Biochemist: A histidine sits on a strand at this site of an actinomycete anti-anti-sigma factor.

Target: METGPGTVRLHVTGDLDYETTEELVGAVRPRLTGRPAPDDLHLDFAALSTCDSTGLSGLLLIHRLAGARGTRLHLDNRPRFLERFLEITGTLEHLTAPPGEEPPGQAEDPERQPGAV

Starting nanobody, numbered sequentially: EVQLVESGGGLVQPGGSLRLSCAASGFTISTSPMAWFRQAPGKEREGVSGIDARNGNAYYADSVKGRFTISSDNAKNTVYLQMNSLRPEDTAVYYCARVRFIFEDMSGPIEYAYWGKGTLVTVSS

Backbone model:
């Protein structure tokens, strides 16, 4: 949705990898760190062809930058390969959770039983 | 190989109209967003309009909203830019491009994957 002042939508096409991830992050960072921060950032992946671990690291960075400002990140139109990649790596829920909401087991130090050490 | 061939440029008076065409080969235009950008002598490249030919959604720079219309004909693998109410400030070489990254508000950086040789539009009284 391109009509609200707090909504930013970016189309990401082709390969998201070592050669392209810095370009994506560089395009997005000013929108997430400037004033005012958007309410929502939509990354549209309908035309994405590949994504590797470098690309995933870029998405995780974008998620962190958005979360620091309360910006909701949306990973729209994920191709099947991307959906599976995010599921296998265990990152899908983290990347698609609302700001300030953390998956169970990530936000706290596990309690140690006294005799376990 | 990917090719983008622009045509339809020319000399026109202020207030006139031109229709640019971009014939694509080597890929199908409905597989990724397409854009027009322009560059006047001594100026930075400027995004003009973009289209997602899968659904027909169109995006425009503020400087051309209401005057320019982007469209596509998927059967001909061709993107068009209808330019109305032309102004001297619209004088530039116009390029058709396949984009890598594009914001729908057309502000901020645009990464272009491939672009053509361009077609010159001159708006002069």
């Amino acid at each position: 949705m391109e009509t609200g002042p707090g909504t930013v939508r970016l189309h990401v096409t082709g390969d998201l990898d070592y050669e392209t991830t810095e370009e994506l992050v560089g395009a997005v960072r000013p929108r997430l760190t400037g004033r005012p921060a958007p309410d929502d950032l939509h990354l549209d992946f309908a035309a994405l062809s590949t994504c590797d671990s470098t690309g995933l690291s870029g998405l995780l960075l974008i998620h962190r930058l958005a979360g620091a400002r309360g910006t909701r990140l949306h990973l729209d139109n994920r191709p099947r390969f991307l959906e599976r990649f995010l599921e296998i790596t265990g990152t899908l829920e983290h990347l698609t959770a609302p700001p300030g909401e953390e998956p169970p087991g990530q936000a706290e130090d596990p309690e140690r039983q006294p005799g376990a050490v | 190989e990917v090719q983008l061939v622009e045509s339809g440029g020319g000399l026109v008076q202020p207030g006139g109209s031109l229709r640019l065409s971009c014939a694509a080969s080597g890929f199908t235009i409905s597989t990724s967003p397409m854009a027009w950008f322009r560059q006047a002598p001594g100026k930075e490249r400027e995004g003009v309009s973009g289209i997602d030919a899968r659904n027909g959604n169109a995006y425009y720079a503020d400087s051309v909203k209401g005057r320019f219309t982007i469209s596509s004909d998927n059967a001909k693998n061709t993107v068009y830019l209808q330019m109305n109410s032309l102004r001297p400030e619209d004088t530039a070489v116009y390029y058709c491009a396949r984009v890598r990254f594009i914001f729908e508000d057309m502000s901020g950086p645009i990464e272009y994957a491939y672009w053509g040789k361009g077609t010159l539009v001159t708006v002069s009284s």

How is it approached?

Structural biologist: The nanobody's CDR3 pairs with the target strand around that histidine, H11, and reaches the neighboring helix. All complexes here are modeled, and all outcomes are predictions, not measurements.

Biochemist: What does V99L/E111Y do to the nanobody?

Structural biologist: V99 makes a backbone hydrogen bond to target T13, and E111 rests against the like-charged target E23. Predicted affinity decreases sharply. L99 keeps the bond and Y111 covers target E23 and A27, but binder P109 leaves A27, suggesting the added bulk displaces the loop.

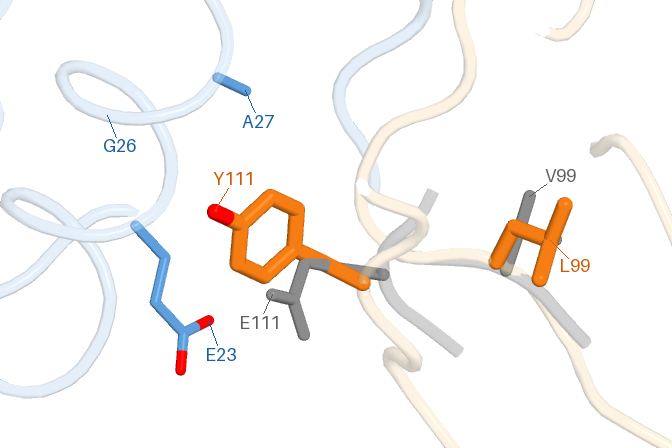
V99L/E111Y near target E23, G26 and A27, with old side chains gray, new ones orange and target residues blue. Throughout, dashed lines are the polar contacts of just the one model drawn; the text counts only contacts that most of the models share.

Biochemist: And R100G/E104L/D105T/S107T?

Structural biologist: R100 and E104 pair with the target backbone at T13 and R9. E104 also salt-bridges R9, while D105 and S107 bond to target R31. The mutant is predicted to be severely damaging. No reliable pose emerges, perhaps because both acidic partners of those arginines disappear.

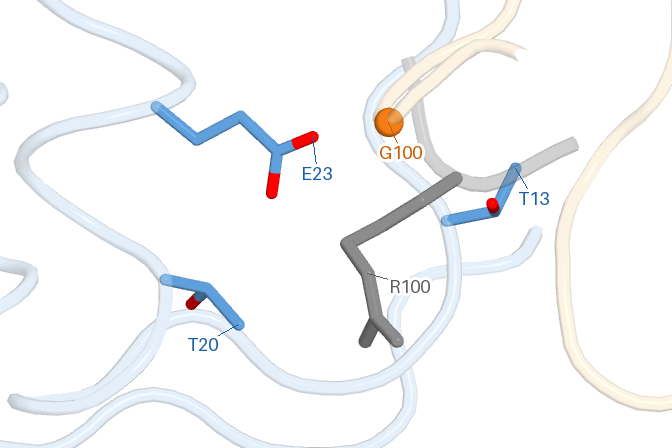
R100G beside target T13, T20 and E23.

Biochemist: What about D52N/V99A/F103P/D105N?

Structural biologist: D52 grazes target H11, V99 bonds to T13, and D105 pairs with R31. F103 lies against target V8, L10, A27, V28 and R31. This is predicted to destabilize the complex greatly, leaving its geometry uncertain. Proline plausibly disrupts strand pairing and gives up the ring's packing, though four changes share the blame.

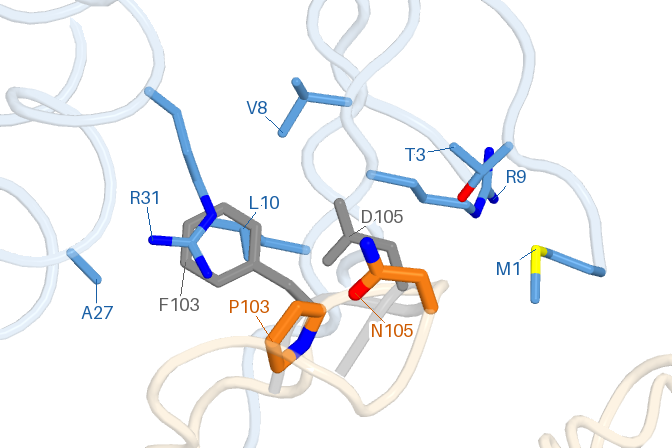
F103P/D105N near target V8, L10, A27 and R31.

Biochemist: How does R54N/Y59R fare in CDR2?

Structural biologist: R54 salt-bridges target D44, and Y59 packs and hydrogen-bonds against target H11. The pair comes out far behind in the prediction. N54 finds no lasting partner and R59 only brushes H11, so the histidine probably loses useful support.

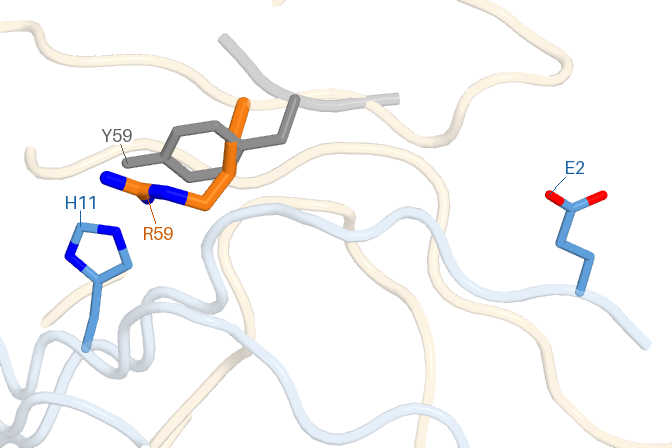
Y59R beside target E2 and H11.

Biochemist: And F101R/E104D?

Structural biologist: F101 contacts target L10, E23 and L24, while E104 engages target R9 and H11. These changes are expected to hurt badly. R101 reaches target V12, L24 and the T13 backbone, probably an awkward place for a charge. The shorter D104 keeps its hydrogen bonds but loses the R9 salt bridge.

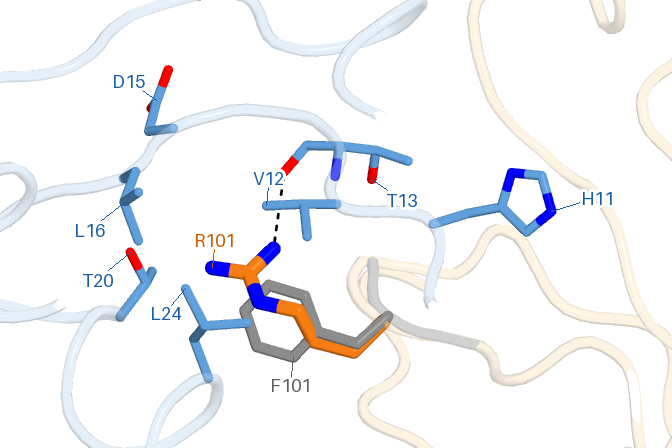
F101R among target V12, T13 and L24.

Biochemist: What happens with S32N/P33G/S107G/E111P?

Structural biologist: S32 and P33 lean on target T13, P33 also on H11. S107 bonds to target R31, and E111 meets E23. Predicted affinity increases, making this the current lead. All four new residues have little or no target contact, while binder R54 now rests on target A47. Relieving repulsion from E23 or reshaping the loops may explain the gain.

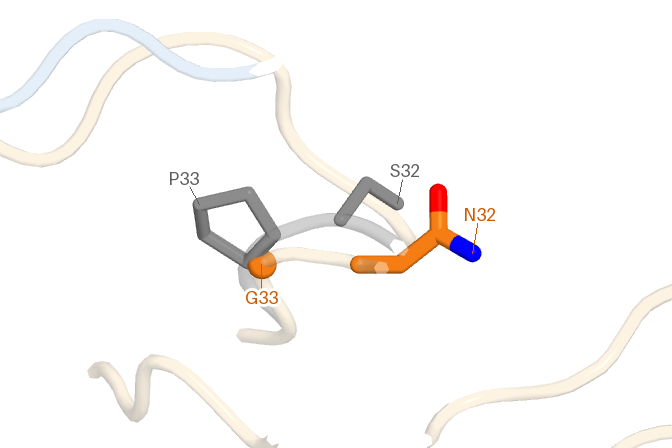
S32N/P33G, with the old binder laid onto the new pose and no target residue close enough to draw.

Biochemist: On that background, what about R54F/I102T/G107R/P109R?

Structural biologist: R54 and P109 rest on target A47 and A27, I102 pairs with the H11 backbone, and G107 skims R31. The mutant is expected to hurt. F54 and T102 preserve their contacts, but R109 hardly reaches A27. R107 gains a backbone bond to R31 while bringing positive charges together, a likely cost.

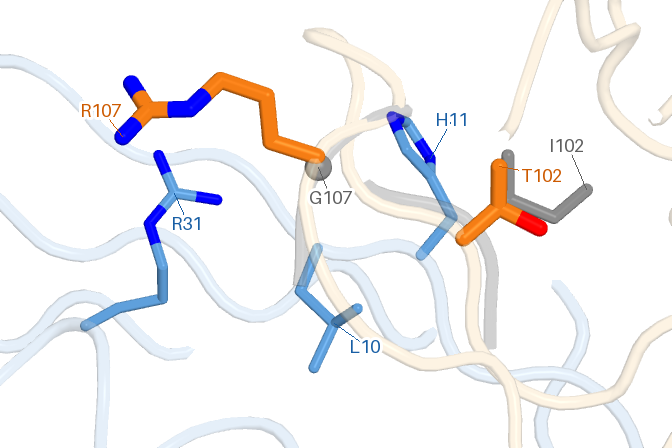
I102T/G107R near target L10, H11 and R31.

Biochemist: And G107S/P111E, restoring two starting residues?

Structural biologist: G107 and P111 only graze target R31 and E23. The reversal comes out behind the current lead in the prediction. S107 regains its R31 bond, and E111 has no stable contact. Contacts don't explain this; glycine, proline or both may favor a suitable loop shape.

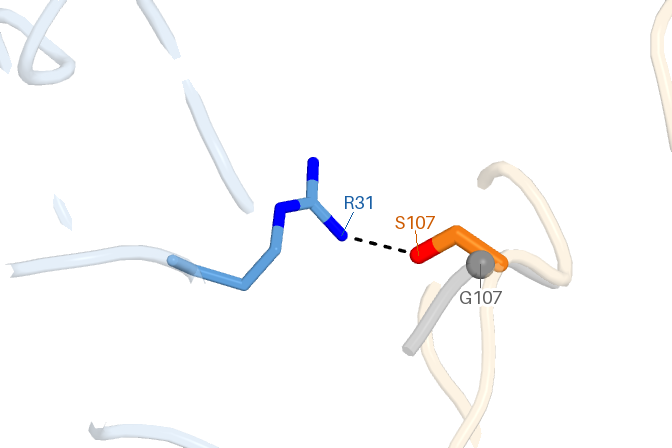
G107S beside target R31.

Biochemist: What does G33S/D52Q do?

Structural biologist: G33 and D52 lie at the fringes of target T13 and A47, respectively. The pair is predicted to stabilize the complex and becomes the current lead. S33 packs and hydrogen-bonds against T13, and Q52 lightly contacts the target from H11 to T13. These polar groups probably suit the exposed threonine, although binder V99 and R100 each lose a bond to it.

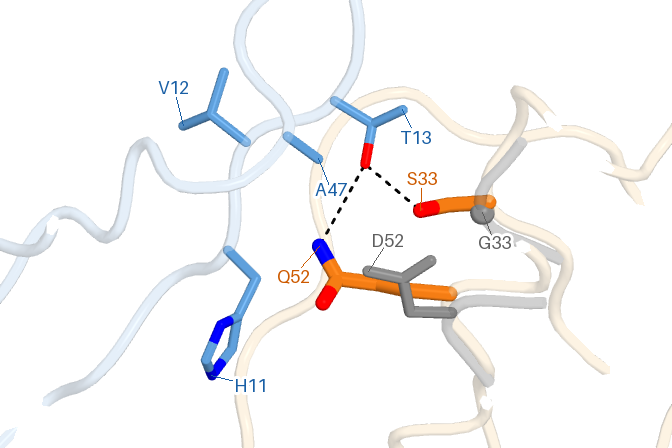
G33S/D52Q near target H11, V12, T13 and A47.

Biochemist: How about N32S/F101Y/E104Y/G107Y?

Structural biologist: N32 and G107 brush target T13 and R31. F101 sits among target L10, V12, E23 and L24, and E104 holds R9 and H11. Predicted affinity decreases steeply, and no convincing arrangement is found. Three tyrosines may crowd the interface.

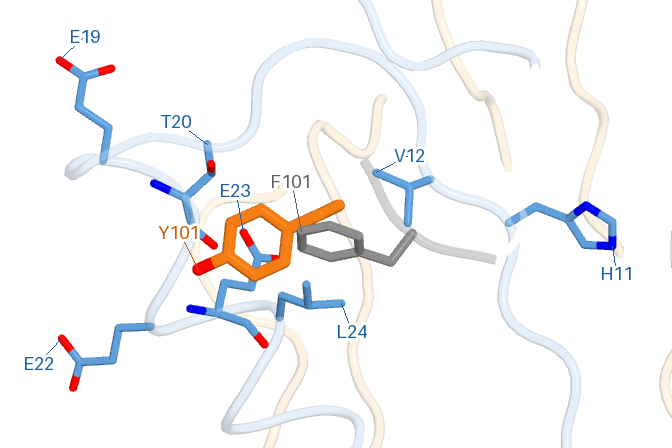
F101Y, laid onto the earlier design's pose, near target V12, E23 and L24.

Biochemist: And F101D/G108F?

Structural biologist: F101 occupies that largely hydrophobic patch, and G108 just reaches target R31. The prediction puts this mutant far behind, without a dependable pose. Aspartate would place a negative charge among the target's leucines and near E23, though the bulk of F108 could also matter.

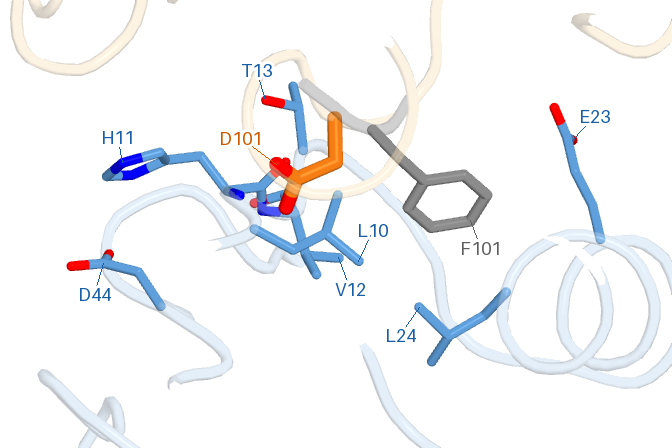
F101D, laid onto the earlier design's pose, near target L10, E23 and L24.

Biochemist: What about I102T/P111D?

Structural biologist: I102 pairs with the target H11 backbone, and P111 has little contact with target E23. The combination is predicted to be very damaging. T102 keeps the pairing, but D111 presses against E23, probably repelling it. Binder Q52 also replaces Y59 as a hydrogen-bond partner of H11.

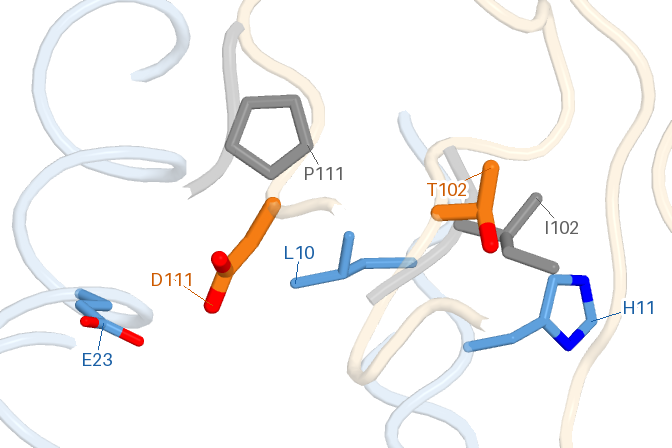
I102T/P111D near target L10, H11 and E23.

Biochemist: And F103Q/E104Y?

Structural biologist: F103 spans the target's strand and helix, while E104 binds target R9 and H11. This is predicted to destabilize the complex strongly. The model cannot place the binder with confidence, plausibly because a hydrophobic anchor and an acidic partner for R9 vanish together.

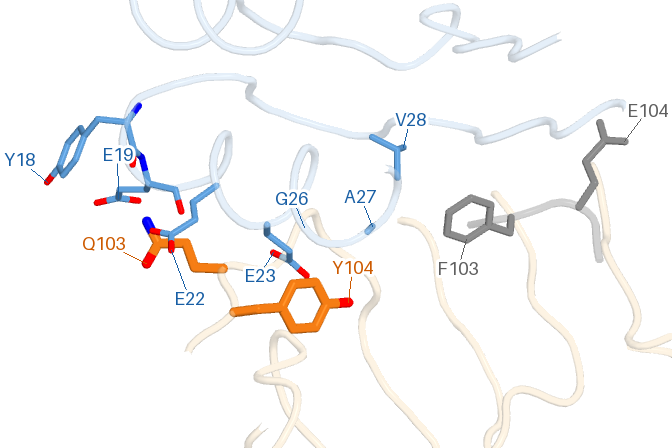
F103Q/E104Y, laid onto the earlier design's pose, near target E23, A27 and V28.

Biochemist: How does R54Q/F101I compare?

Structural biologist: R54 by now has no persistent contact, and F101 touches target L10, V12, E23 and L24. The pair is predicted to be advantageous and becomes the current lead. I101 retains L10, E23 and L24, Q54 grazes target A47, and binder Q52 settles against H11. Isoleucine may fit the patch more neatly, but neither change is tested alone.

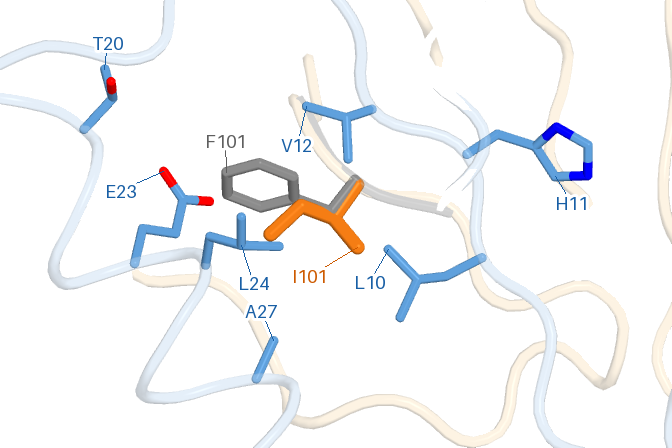
F101I among target L10, E23 and L24.

Biochemist: And S33T/I102F?

Structural biologist: S33 packs and bonds against target T13, and I102 pairs with the H11 backbone. Predicted affinity decreases. Both contacts survive, and F102 adds packing on H11. However, binder Q52, Y59 and G107 lose bonds to target T13, H11 and R31, respectively. Despite new bonds to H11 and E23, the ring may unsettle its neighbors.

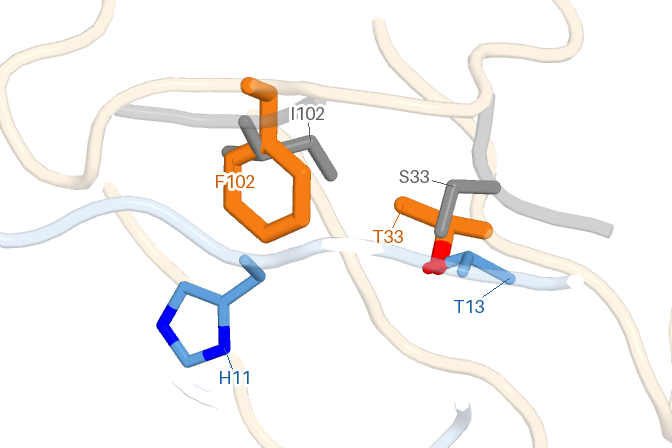
S33T/I102F beside target H11 and T13.

Biochemist: Which design is best overall?

Structural biologist: The one carrying S32N/P33S/D52Q/R54Q/F101I/S107G/E111P, which comes out far ahead of the start in the prediction, with a confidently modeled interface.

Final sequence: EVQLVESGGGLVQPGGSLRLSCAASGFTISTNSMAWFRQAPGKEREGVSGIQAQNGNAYYADSVKGRFTISSDNAKNTVYLQMNSLRPEDTAVYYCARVRIIFEDMGGPIPYAYWGKGTLVTVSS

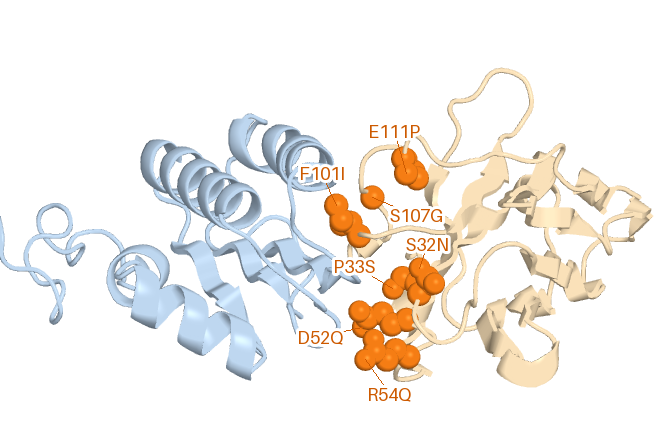
The whole final complex, target pale blue and binder pale orange, with side chains that differ from the start as orange spheres.

Biochemist: So what does this target want from a binder?

Structural biologist: The predictions favor backbone pairing of binder positions 100, 102 and 104 with target T13, H11 and R9. Between them belong hydrophobic side chains: I101 against target L10 and L24, and F103 against V8, L10 and A27. Acidic E104 and D105 complement target R9 and R31. Binder S33, Q52 and Y59 supply hydrogen bonds around T13 and H11, while G107 and P111 appear to suit the loop.

Because changes come in groups, individual roles remain inferences. Still, the predictions argue against charge at binder position 101, losing the ring at 103 or the glutamate at 104, and placing acids beside target E23 or bases beside target R31.